Design review of a nanobody against a Pseudomonadota nuclease

The target was a nuclease from Pseudomonadota, or possibly one domain of it: MRLVIFLLTLSALGQSAFAETVITGDQFRVVDGDTVHIGSHKIRLIGIDAPERHQQCRNDENIRWDCGRVATDMLAGMLESADGGIRCVITGRDKYQRLLGTCYANMGDGGSVEGGIDVQKALIRSGFAVAEYADQYIPDEEAARKAERGIWSGCFTRPKKWRRKHRDCD

The starting nanobody, numbered sequentially rather than by an antibody scheme: QVQLQESGGGLVQPGGSLRLSCAASGFTFSDNMMSWVRQAPGEGREWVSSIFFDGDFKYYADSVKGRFTIARDNVKNTLYLLMDSLKSDDTAVYYCARSIGGYVPSSWGQGTQVTVSS

Backbone model:
């Protein structure tokens, strides 16, 4: 596992350097649909909210399915297929001491360290997370909803609300 | 109505190869994650492989990794499974499936028989 730290200096007004921490690695453990560990680093994928690990959804035949477990497996599969490694750009830390970041999957076919597929975007576009806490992925959520992908194939409760009330659909 | 039609199965010797195809219609193929699922006699259905709607990610069961390759052609609305280094344990009916996610199928085809026997 390699830690790569990128420092970007913003020279306007003589301010401190705007630190950008980049974590890379190919040894990881997926905790749930929006949380991954790379080495000792606990990373929360920003801008999204995935179904909770034990959350269920309903499909287009109104049949329950384990959408939380599937969202977890989808993230794991995306990271496992990244033959060129995982790169996470860290922009903060939450109250639970997790790093807040955007992770990219390098598929090993000519990508740069800064390249790769935005994993949050891929999760949203596939219908295994909702856009939450930021506006960045709202268009990708709309695309998944219109295509009826994943959790949008039937009904579900948004994960934030599901944490308070464990209803399948809302 | 969703239609999935598998083909390409048959009898093959251990170590041999087969290519399965699945023709899809009745839904927007390029909007859907697709999977292969198999069922051996007297067994439950076993997930084999899945592919993302755009082909960017491909997923495999541990039992087939390195031997099987999933692919899709979104112009021809066709799903493929390239099976190499076949073993007797691969004998099963193989189903093409439209999946909600990974190995959670919502629609299946009729299946194609693969038999690996000397």
């Amino acid at each position: 596992m390699r830690l790569v730290i990128f420092l970007l200096t913003l020279s306007a007004l003589g301010q401190s350097a705007f630190a950008e921490t980049v974590i890379t690695g190919d040894q990881f453990r997926v905790v749930d649909g929006d949380t991954v560990h790379i080495g000792s680093h606990k990373i929360r994928l920003i801008g999204i909210d995935a179904p909770e690990r034990h959350q269920q959804c309903r499909n287009d035949e109104n049949i329950r399915w384990d959408c939380g477990r599937v969202a977890t497996d989808m993230l794991a599969g995306m990271l496992e297929s990244a033959d060129g490694g995982i790169r996470c750009v860290i922009t903060g830390r939450d109250k639970y001491q997790r790093l807040l970041g955007t992770c990219y999957a390098n598929m090993g076919d000519g990508g740069s360290v800064e390249g790769g597929i935005d994993v949050q975007k891929a999760l949203i576009r596939s219908g295994f997370a909702v856009a939450e806490y930021a506006d960045q992925y709202i268009p990708d959520e709309e695309a998944a909803r219109k295509a009826e992908r994943g959790i949008w194939s039937g009904c579900f409760t948004r994960p934030k609300k599901w944490r308070r009330k464990h209803r399948d659909c809302d | 109505q969703v239609q999935l039609q598998e083909s390409g199965g048959g009898l093959v010797q251990p170590g041999g190869s087969l290519r399965l195809s699945c023709a899809a219609s009745g839904f927007t193929f390029s909007d859907n994650m697709m999977s292969w699922v198999r069922q051996a006699p007297g067994e439950g259905r076993e997930w084999v492989s899945s592919i993302f709607f755009d082909g960017d990610f491909k997923y495999y069961a541990d039992s087939v990794k390195g031997r099987f390759t999933i692919a899709r052609d979104n112009v021809k609305n066709t799903l493929y499974l390239l099976m190499d280094s076949l073993k007797s344990d691969d004998t099963a009916v193989y189903y093409c499936a439209r999946s909600i996610g990974g190995y959670v199928p919502s629609s299946w085809g009729q299946g194609t028989q693969v038999t690996v026997s000397s």

All structures and the effects of all replacements were computed predictions, not measurements.

Round 1 changed the binder's aspartate 56 to methionine and phenylalanine 57 to arginine, for a large predicted loss in affinity. Both sat in CDR2, where Asp56 had rested against the target's Ile117 and Phe57 had occupied a hydrophobic pocket formed by target residues Met78, Ala105, Met107, Ile117 and Ala122. The variant could not be placed reliably on the target. A charged arginine would plausibly suit that pocket poorly, although this round did not separate the two replacements. The starting design remained the baseline.

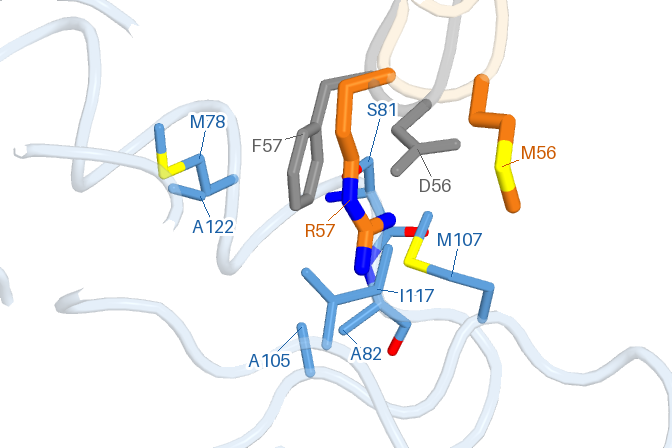
Aspartate 56 to methionine and phenylalanine 57 to arginine, laid onto the earlier pose, with old side chains gray, new ones orange and target residues, including Met78, Met107 and Ile117, blue. These views use one predicted model apiece and draw its polar contacts as dashes; the text counts only contacts that most of the models share.

In round 2, changing phenylalanine 53 to proline seemed to strongly disfavor complex formation in the prediction. This CDR2 ring had lain against the target's Arg125, Ser126 and Arg149, and without it no dependable binding arrangement emerged. Proline offers far less surface and restricts the backbone, either of which could have contributed. It was not kept.

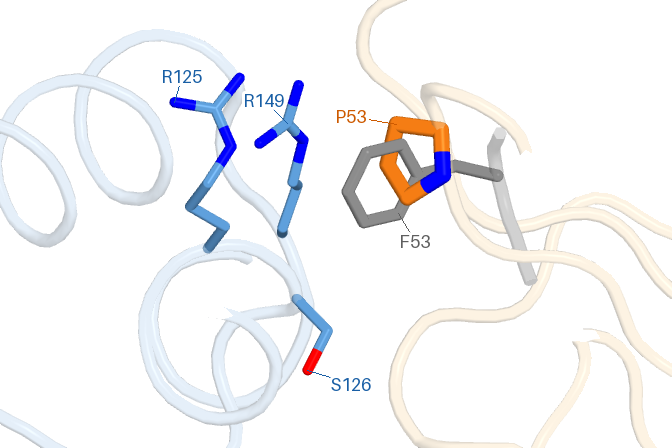
Phenylalanine 53 to proline, beside target residues Arg125, Ser126 and Arg149.

Round 3, tyrosine 103 to lysine, was predicted to leave affinity about the same. In CDR3, Tyr103 had hydrogen-bonded to the target's Arg69 and Asp73, whereas the lysine found no lasting partner. Those bonds apparently added little, as can happen when water competes for the same polar groups. The baseline kept its tyrosine.

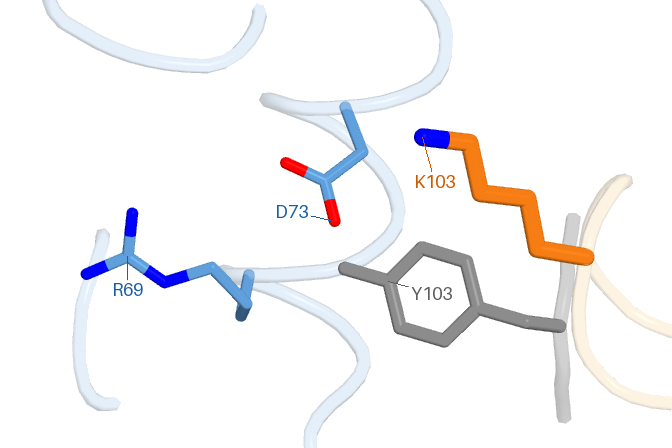
Tyrosine 103 to lysine, with target residues Arg69 and Asp73.

Round 4 changed aspartate 31 to methionine, and the variant was predicted to bind far worse than the baseline. From CDR1, Asp31 had touched the target's Ala147 and held its Arg149 through a salt bridge and a backbone hydrogen bond. The methionine variant had no convincing position on the target and was dropped. Losing a short, negatively charged side chain beside an arginine was a plausible cause.

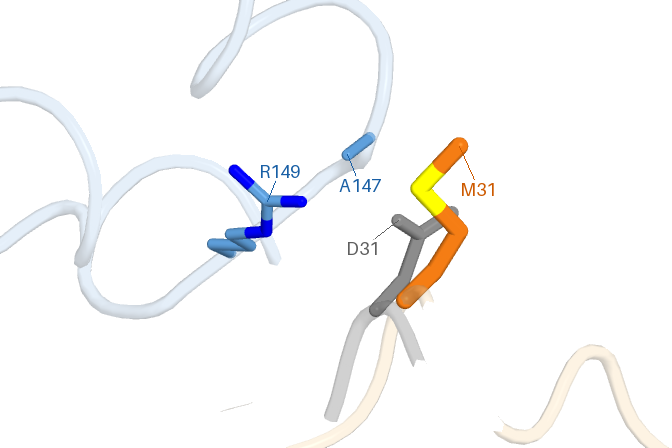
Aspartate 31 to methionine, with target residues Ala147 and Arg149.

In round 5, according to the prediction, phenylalanine 57 to valine made the binder much worse at holding the target. The ring's contacts in the target pocket around Met78 and Ile117 gave way to an uncertain complex. Valine is hydrophobic but short and branched, which suggested that the pocket required reach and shape as well as nonpolar character. Phe57 stayed.

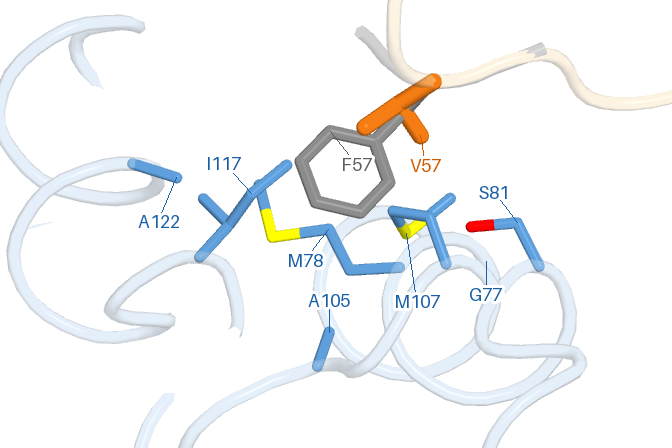
Phenylalanine 57 to valine, laid onto the earlier pose among target residues including Met78, Ala105, Met107, Ile117 and Ala122.

Round 6 changed isoleucine 100 to serine, and the expected effect was weaker binding. This CDR3 isoleucine had only grazed the target's Ser153, yet the serine variant could not be positioned with confidence. So slight a contact did not explain the loss. The baseline was unchanged.

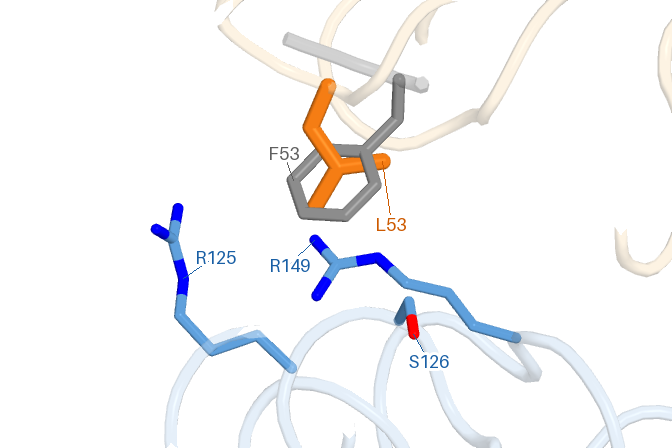
Phenylalanine 53 to leucine, with target residues Arg125, Ser126 and Arg149.

Round 7 is the correct place for the serine result above, as round 6 itself changed phenylalanine 53 to leucine. That replacement also weakened predicted binding and was not kept. Leucine held on to the target's Arg149 but lost Arg125 and Ser126, suggesting that a broad, flat ring covered this patch better than a smaller aliphatic side chain. Isoleucine 100 to serine followed it, against the same baseline.

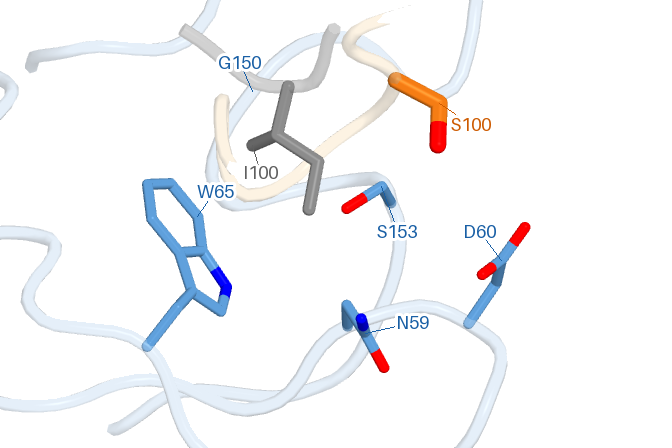
Isoleucine 100 to serine, laid onto the earlier pose near target residues including Trp65, Gly150 and Ser153.

In round 8, glycine 102 to isoleucine seemed to favor complex formation in the prediction. The CDR3 glycine had scarcely reached the target's Met74, while isoleucine settled against both Asp73 and Met74 on a target helix. Adding a nonpolar side chain where there had been none probably buried more of that surface. This variant became the baseline.

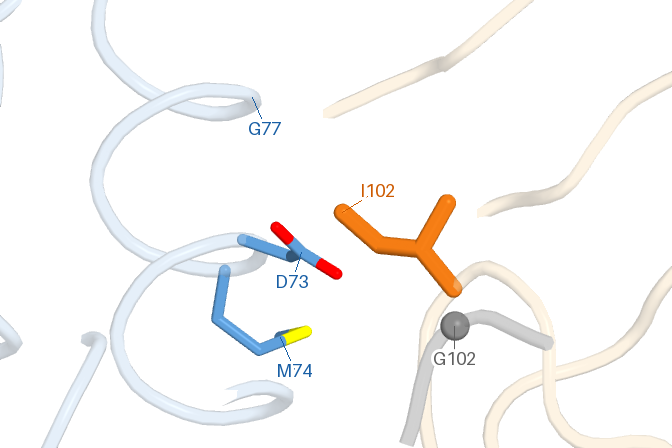
Glycine 102 to isoleucine, with target residues Asp73, Met74 and Gly77.

Round 9 combined phenylalanine 57 to tyrosine with tyrosine 103 to aspartate, and the pair severely compromised predicted affinity. In the baseline, Phe57 filled its pocket and Tyr103 leaned on the target's Asp73, but the variant yielded no trustworthy complex. A buried hydroxyl or repulsion between aspartates could each have been responsible. Neither replacement was carried forward.

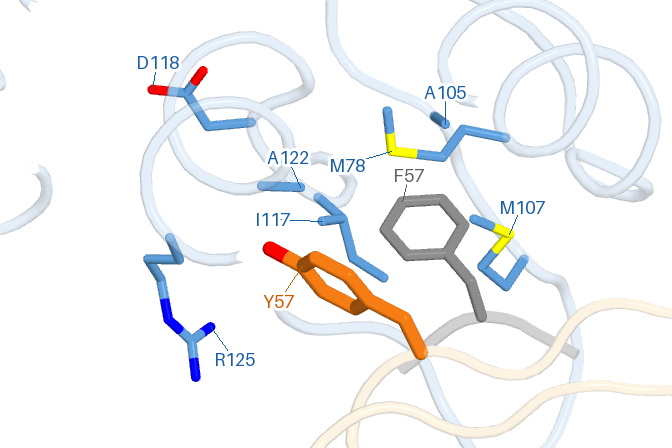
Phenylalanine 57 to tyrosine, with target residues including Met78, Met107, Ile117, Asp118 and Arg125.

Round 10 changed phenylalanine 57 to tyrosine alone, and this variant was predicted to bind far worse than the baseline. Again no reliable arrangement replaced the original pocket contacts, so the tyrosine was sufficient for a large loss without any change at binder position 103. Its added hydroxyl probably lacked room or a polar partner among the target's nonpolar side chains. It was discarded.

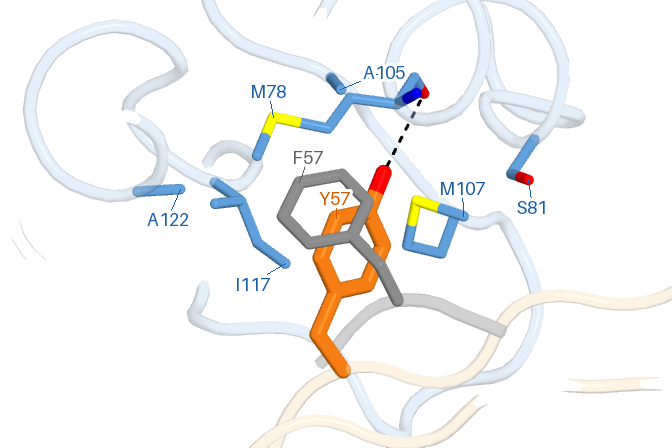
Phenylalanine 57 to tyrosine, among target residues including Met78, Ser81, Ala105, Met107 and Ile117.

In round 11, aspartate 31 to asparagine together with phenylalanine 53 to proline made the binder much worse at holding the target, according to the prediction. Asn31 still touched the target's Ala147 and hydrogen-bonded to its backbone, but gave up the links to Arg149. Pro53 met the target's Arg149 and no longer reached Arg125 or Ser126. Elsewhere, the binder's Asp54 gained a salt bridge to that same Arg149, and its Asp56 left the target's Ile117. The new polar contacts evidently did not compensate, and the asparagine's own effect remained unknown. The baseline stood.

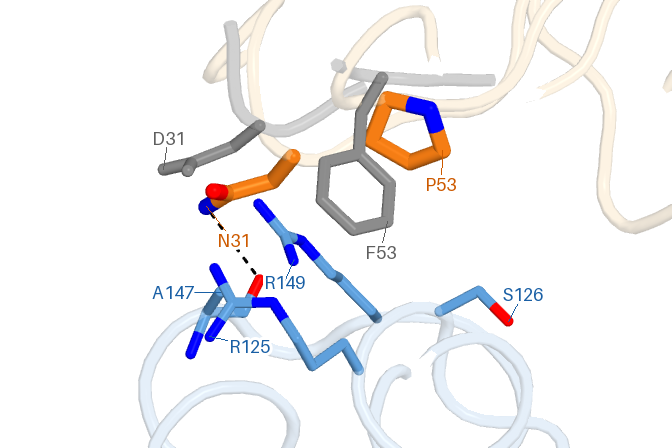
Aspartate 31 to asparagine and phenylalanine 53 to proline, with target residues Arg125, Ser126, Ala147 and Arg149.

Round 12 changed phenylalanine 57 to tryptophan, with much weaker binding as the expected effect. Tryptophan reached the same pocket residues as phenylalanine, and the binder's Tyr59 and Ile102 gained contacts with the target's Ser81 and Gly77, respectively. However, the binder's Asp31 lost its backbone hydrogen bond to target Arg149, and its Asp56 parted from target Ile117. The larger ring may have fitted only by shifting the nanobody. It was not retained.

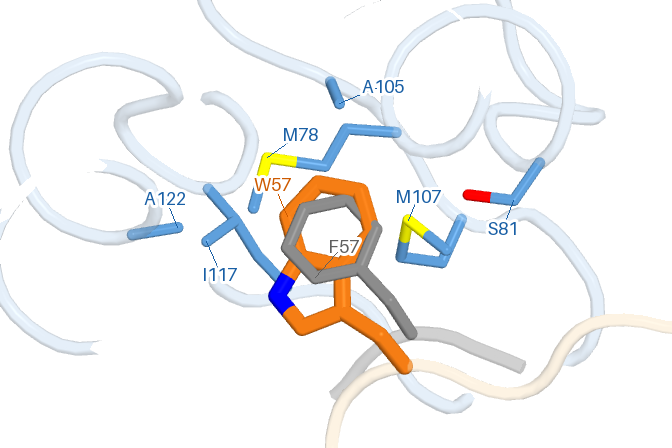
Phenylalanine 57 to tryptophan, among target residues including Met78, Ala105, Met107, Ile117 and Ala122.

Round 13 paired phenylalanine 53 to glutamine with phenylalanine 57 to tryptophan, for a large computed loss in affinity. The original rings had covered the target's Arg125 and Arg149 patch and its hydrophobic pocket, and with both replaced the binder's placement was uncertain. Because tryptophan alone had already cost so much, the glutamine's share could not be judged. Both were dropped.

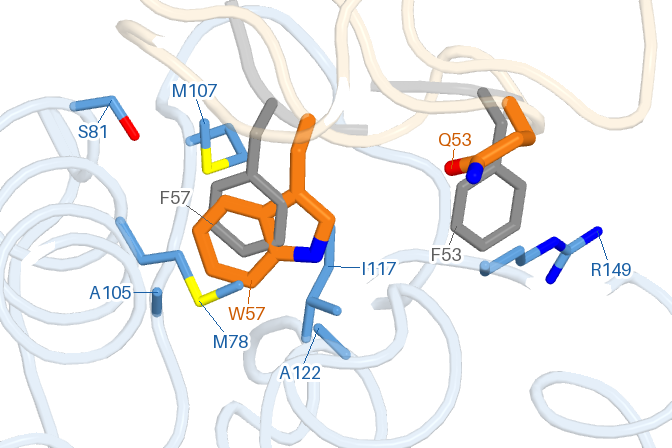
Phenylalanine 53 to glutamine and phenylalanine 57 to tryptophan, with target residues including Met78, Met107, Ile117 and Arg149.

In round 14, asparagine 32 to histidine and lysine 58 to arginine together seemed to favor the modelled complex relative to the baseline. In CDR1, Asn32 had made no consistent contact, and histidine just brushed the target's Ala147. In CDR2, Lys58 had skimmed the target's Ser81, whereas arginine formed a salt bridge with its Asp109. That charge pair may have helped, but neither replacement was tested alone. Both entered the baseline.

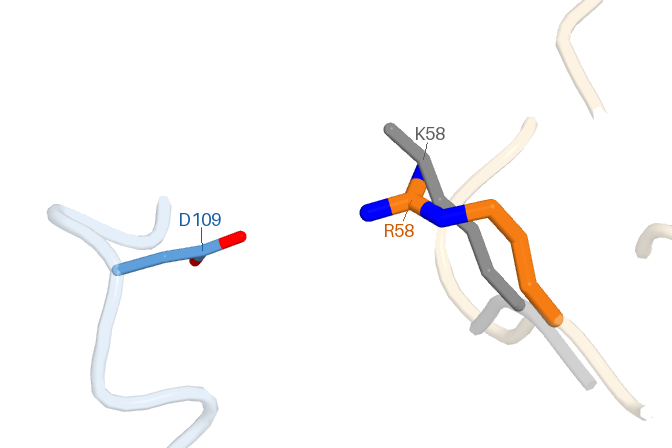
Lysine 58 to arginine, with target residue Asp109.

Round 15, isoleucine 102 to arginine, sharply compromised predicted affinity. Arginine exchanged close contact with the target's Asp73 and Met74 for a salt bridge to its Glu80. Neighboring binder residues changed partners too, with Ile100 moving from target Trp65 to Phe128 and Tyr103 leaving target Asp73. Reaching the glutamate may have drawn CDR3 out of a better fit. Ile102 was kept.

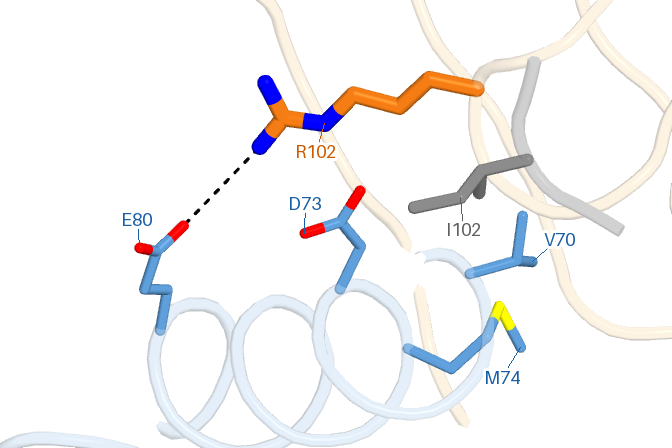
Isoleucine 102 to arginine, with target residues Val70, Asp73, Met74 and Glu80.

Round 16 changed phenylalanine 52 to threonine, and the variant was predicted to bind better than the baseline. This CDR2 ring had pressed against the target's Met74, Met78, Ala122 and Ser126, while threonine only grazed Ser126. The binder's Phe53 also lost target Ser126, and its Arg58 lost the salt bridge to target Asp109. The contacts therefore did not explain the gain, though the smaller side chain may have relieved crowding. Thr52 joined the baseline.

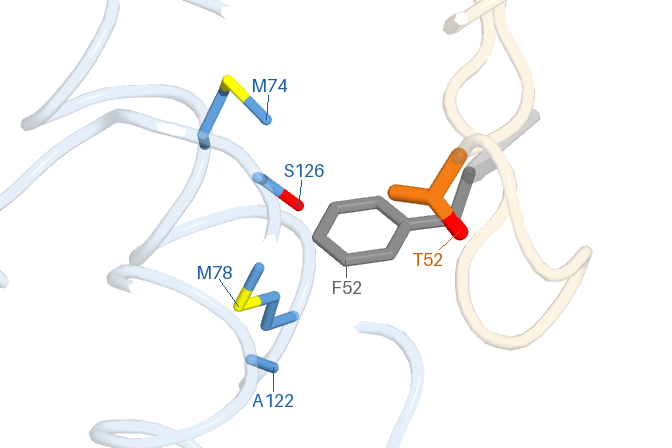
Phenylalanine 52 to threonine, with target residues Met74, Met78, Ala122 and Ser126.

In round 17, phenylalanine 53 to proline, now next to Thr52, was predicted to make the binder worse at holding the target. Phenylalanine had touched the target's Arg125 and Arg149, and proline retained only Arg149. As with leucine, the smaller side chain seemed unable to span the arginines. Phe53 remained.

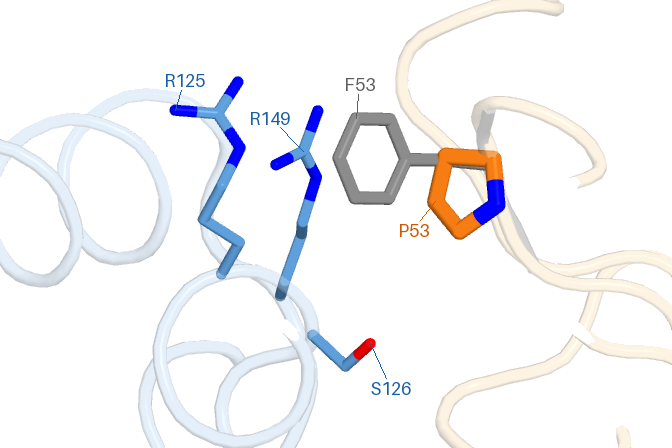
Phenylalanine 53 to proline, with target residues Arg125, Ser126 and Arg149.

Round 18 changed aspartate 56 to tryptophan, and binding was expected to be neither appreciably stronger nor weaker. Tryptophan kept the contact with the target's Ile117 and extended to its Val113, while the binder's Tyr103 gained contact with target Arg69. The extra surface brought no evident benefit, so the baseline kept Asp56.

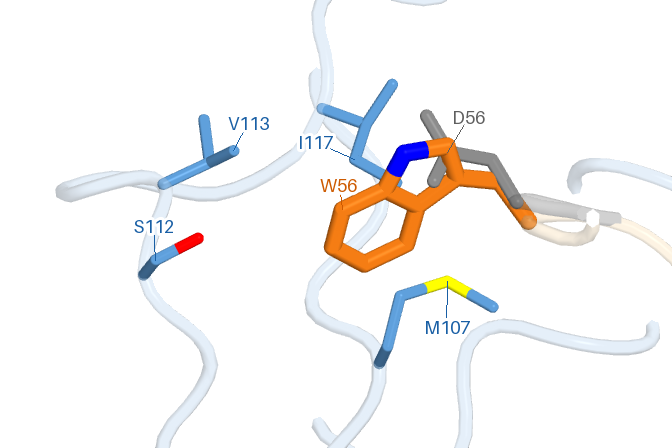
Aspartate 56 to tryptophan, with target residues Met107, Ser112, Val113 and Ile117.

The best design carried asparagine 32 to histidine, phenylalanine 52 to threonine, lysine 58 to arginine and glycine 102 to isoleucine. It was predicted to bind far better than the start, and its interface was modelled with confidence.

Its sequence was: QVQLQESGGGLVQPGGSLRLSCAASGFTFSDHMMSWVRQAPGEGREWVSSITFDGDFRYYADSVKGRFTIARDNVKNTLYLLMDSLKSDDTAVYYCARSIGIYVPSSWGQGTQVTVSS

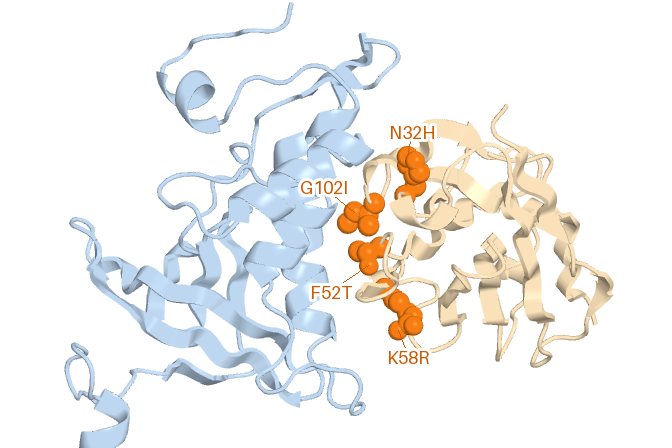
The whole final complex, with the target pale blue, the binder pale orange and side chains that differ from the start as orange spheres.

Overall, the predictions favored phenylalanine at binder position 57, in the target pocket of Met78, Ala105, Met107, Ile117 and Ala122, and another at position 53, across the target's Arg125 and Arg149. They preferred aspartate at 31, beside the target's Ala147 and Arg149, and nonpolar isoleucines in CDR3. In the best design, Ile100 lay against the target's Trp65, Gly150 and Ser153, and Ile102 against its Asp73 and Met74. Threonine was favored over phenylalanine at binder position 52, His32 and Arg58 were supported only as a pair, and positions 56 and 103 each tolerated a very different side chain. The predictions argued against smaller, larger or more polar residues at 57, proline or leucine at 53, methionine at 31, serine at 100 and arginine at 102, and against assuming that added contacts meant a better design.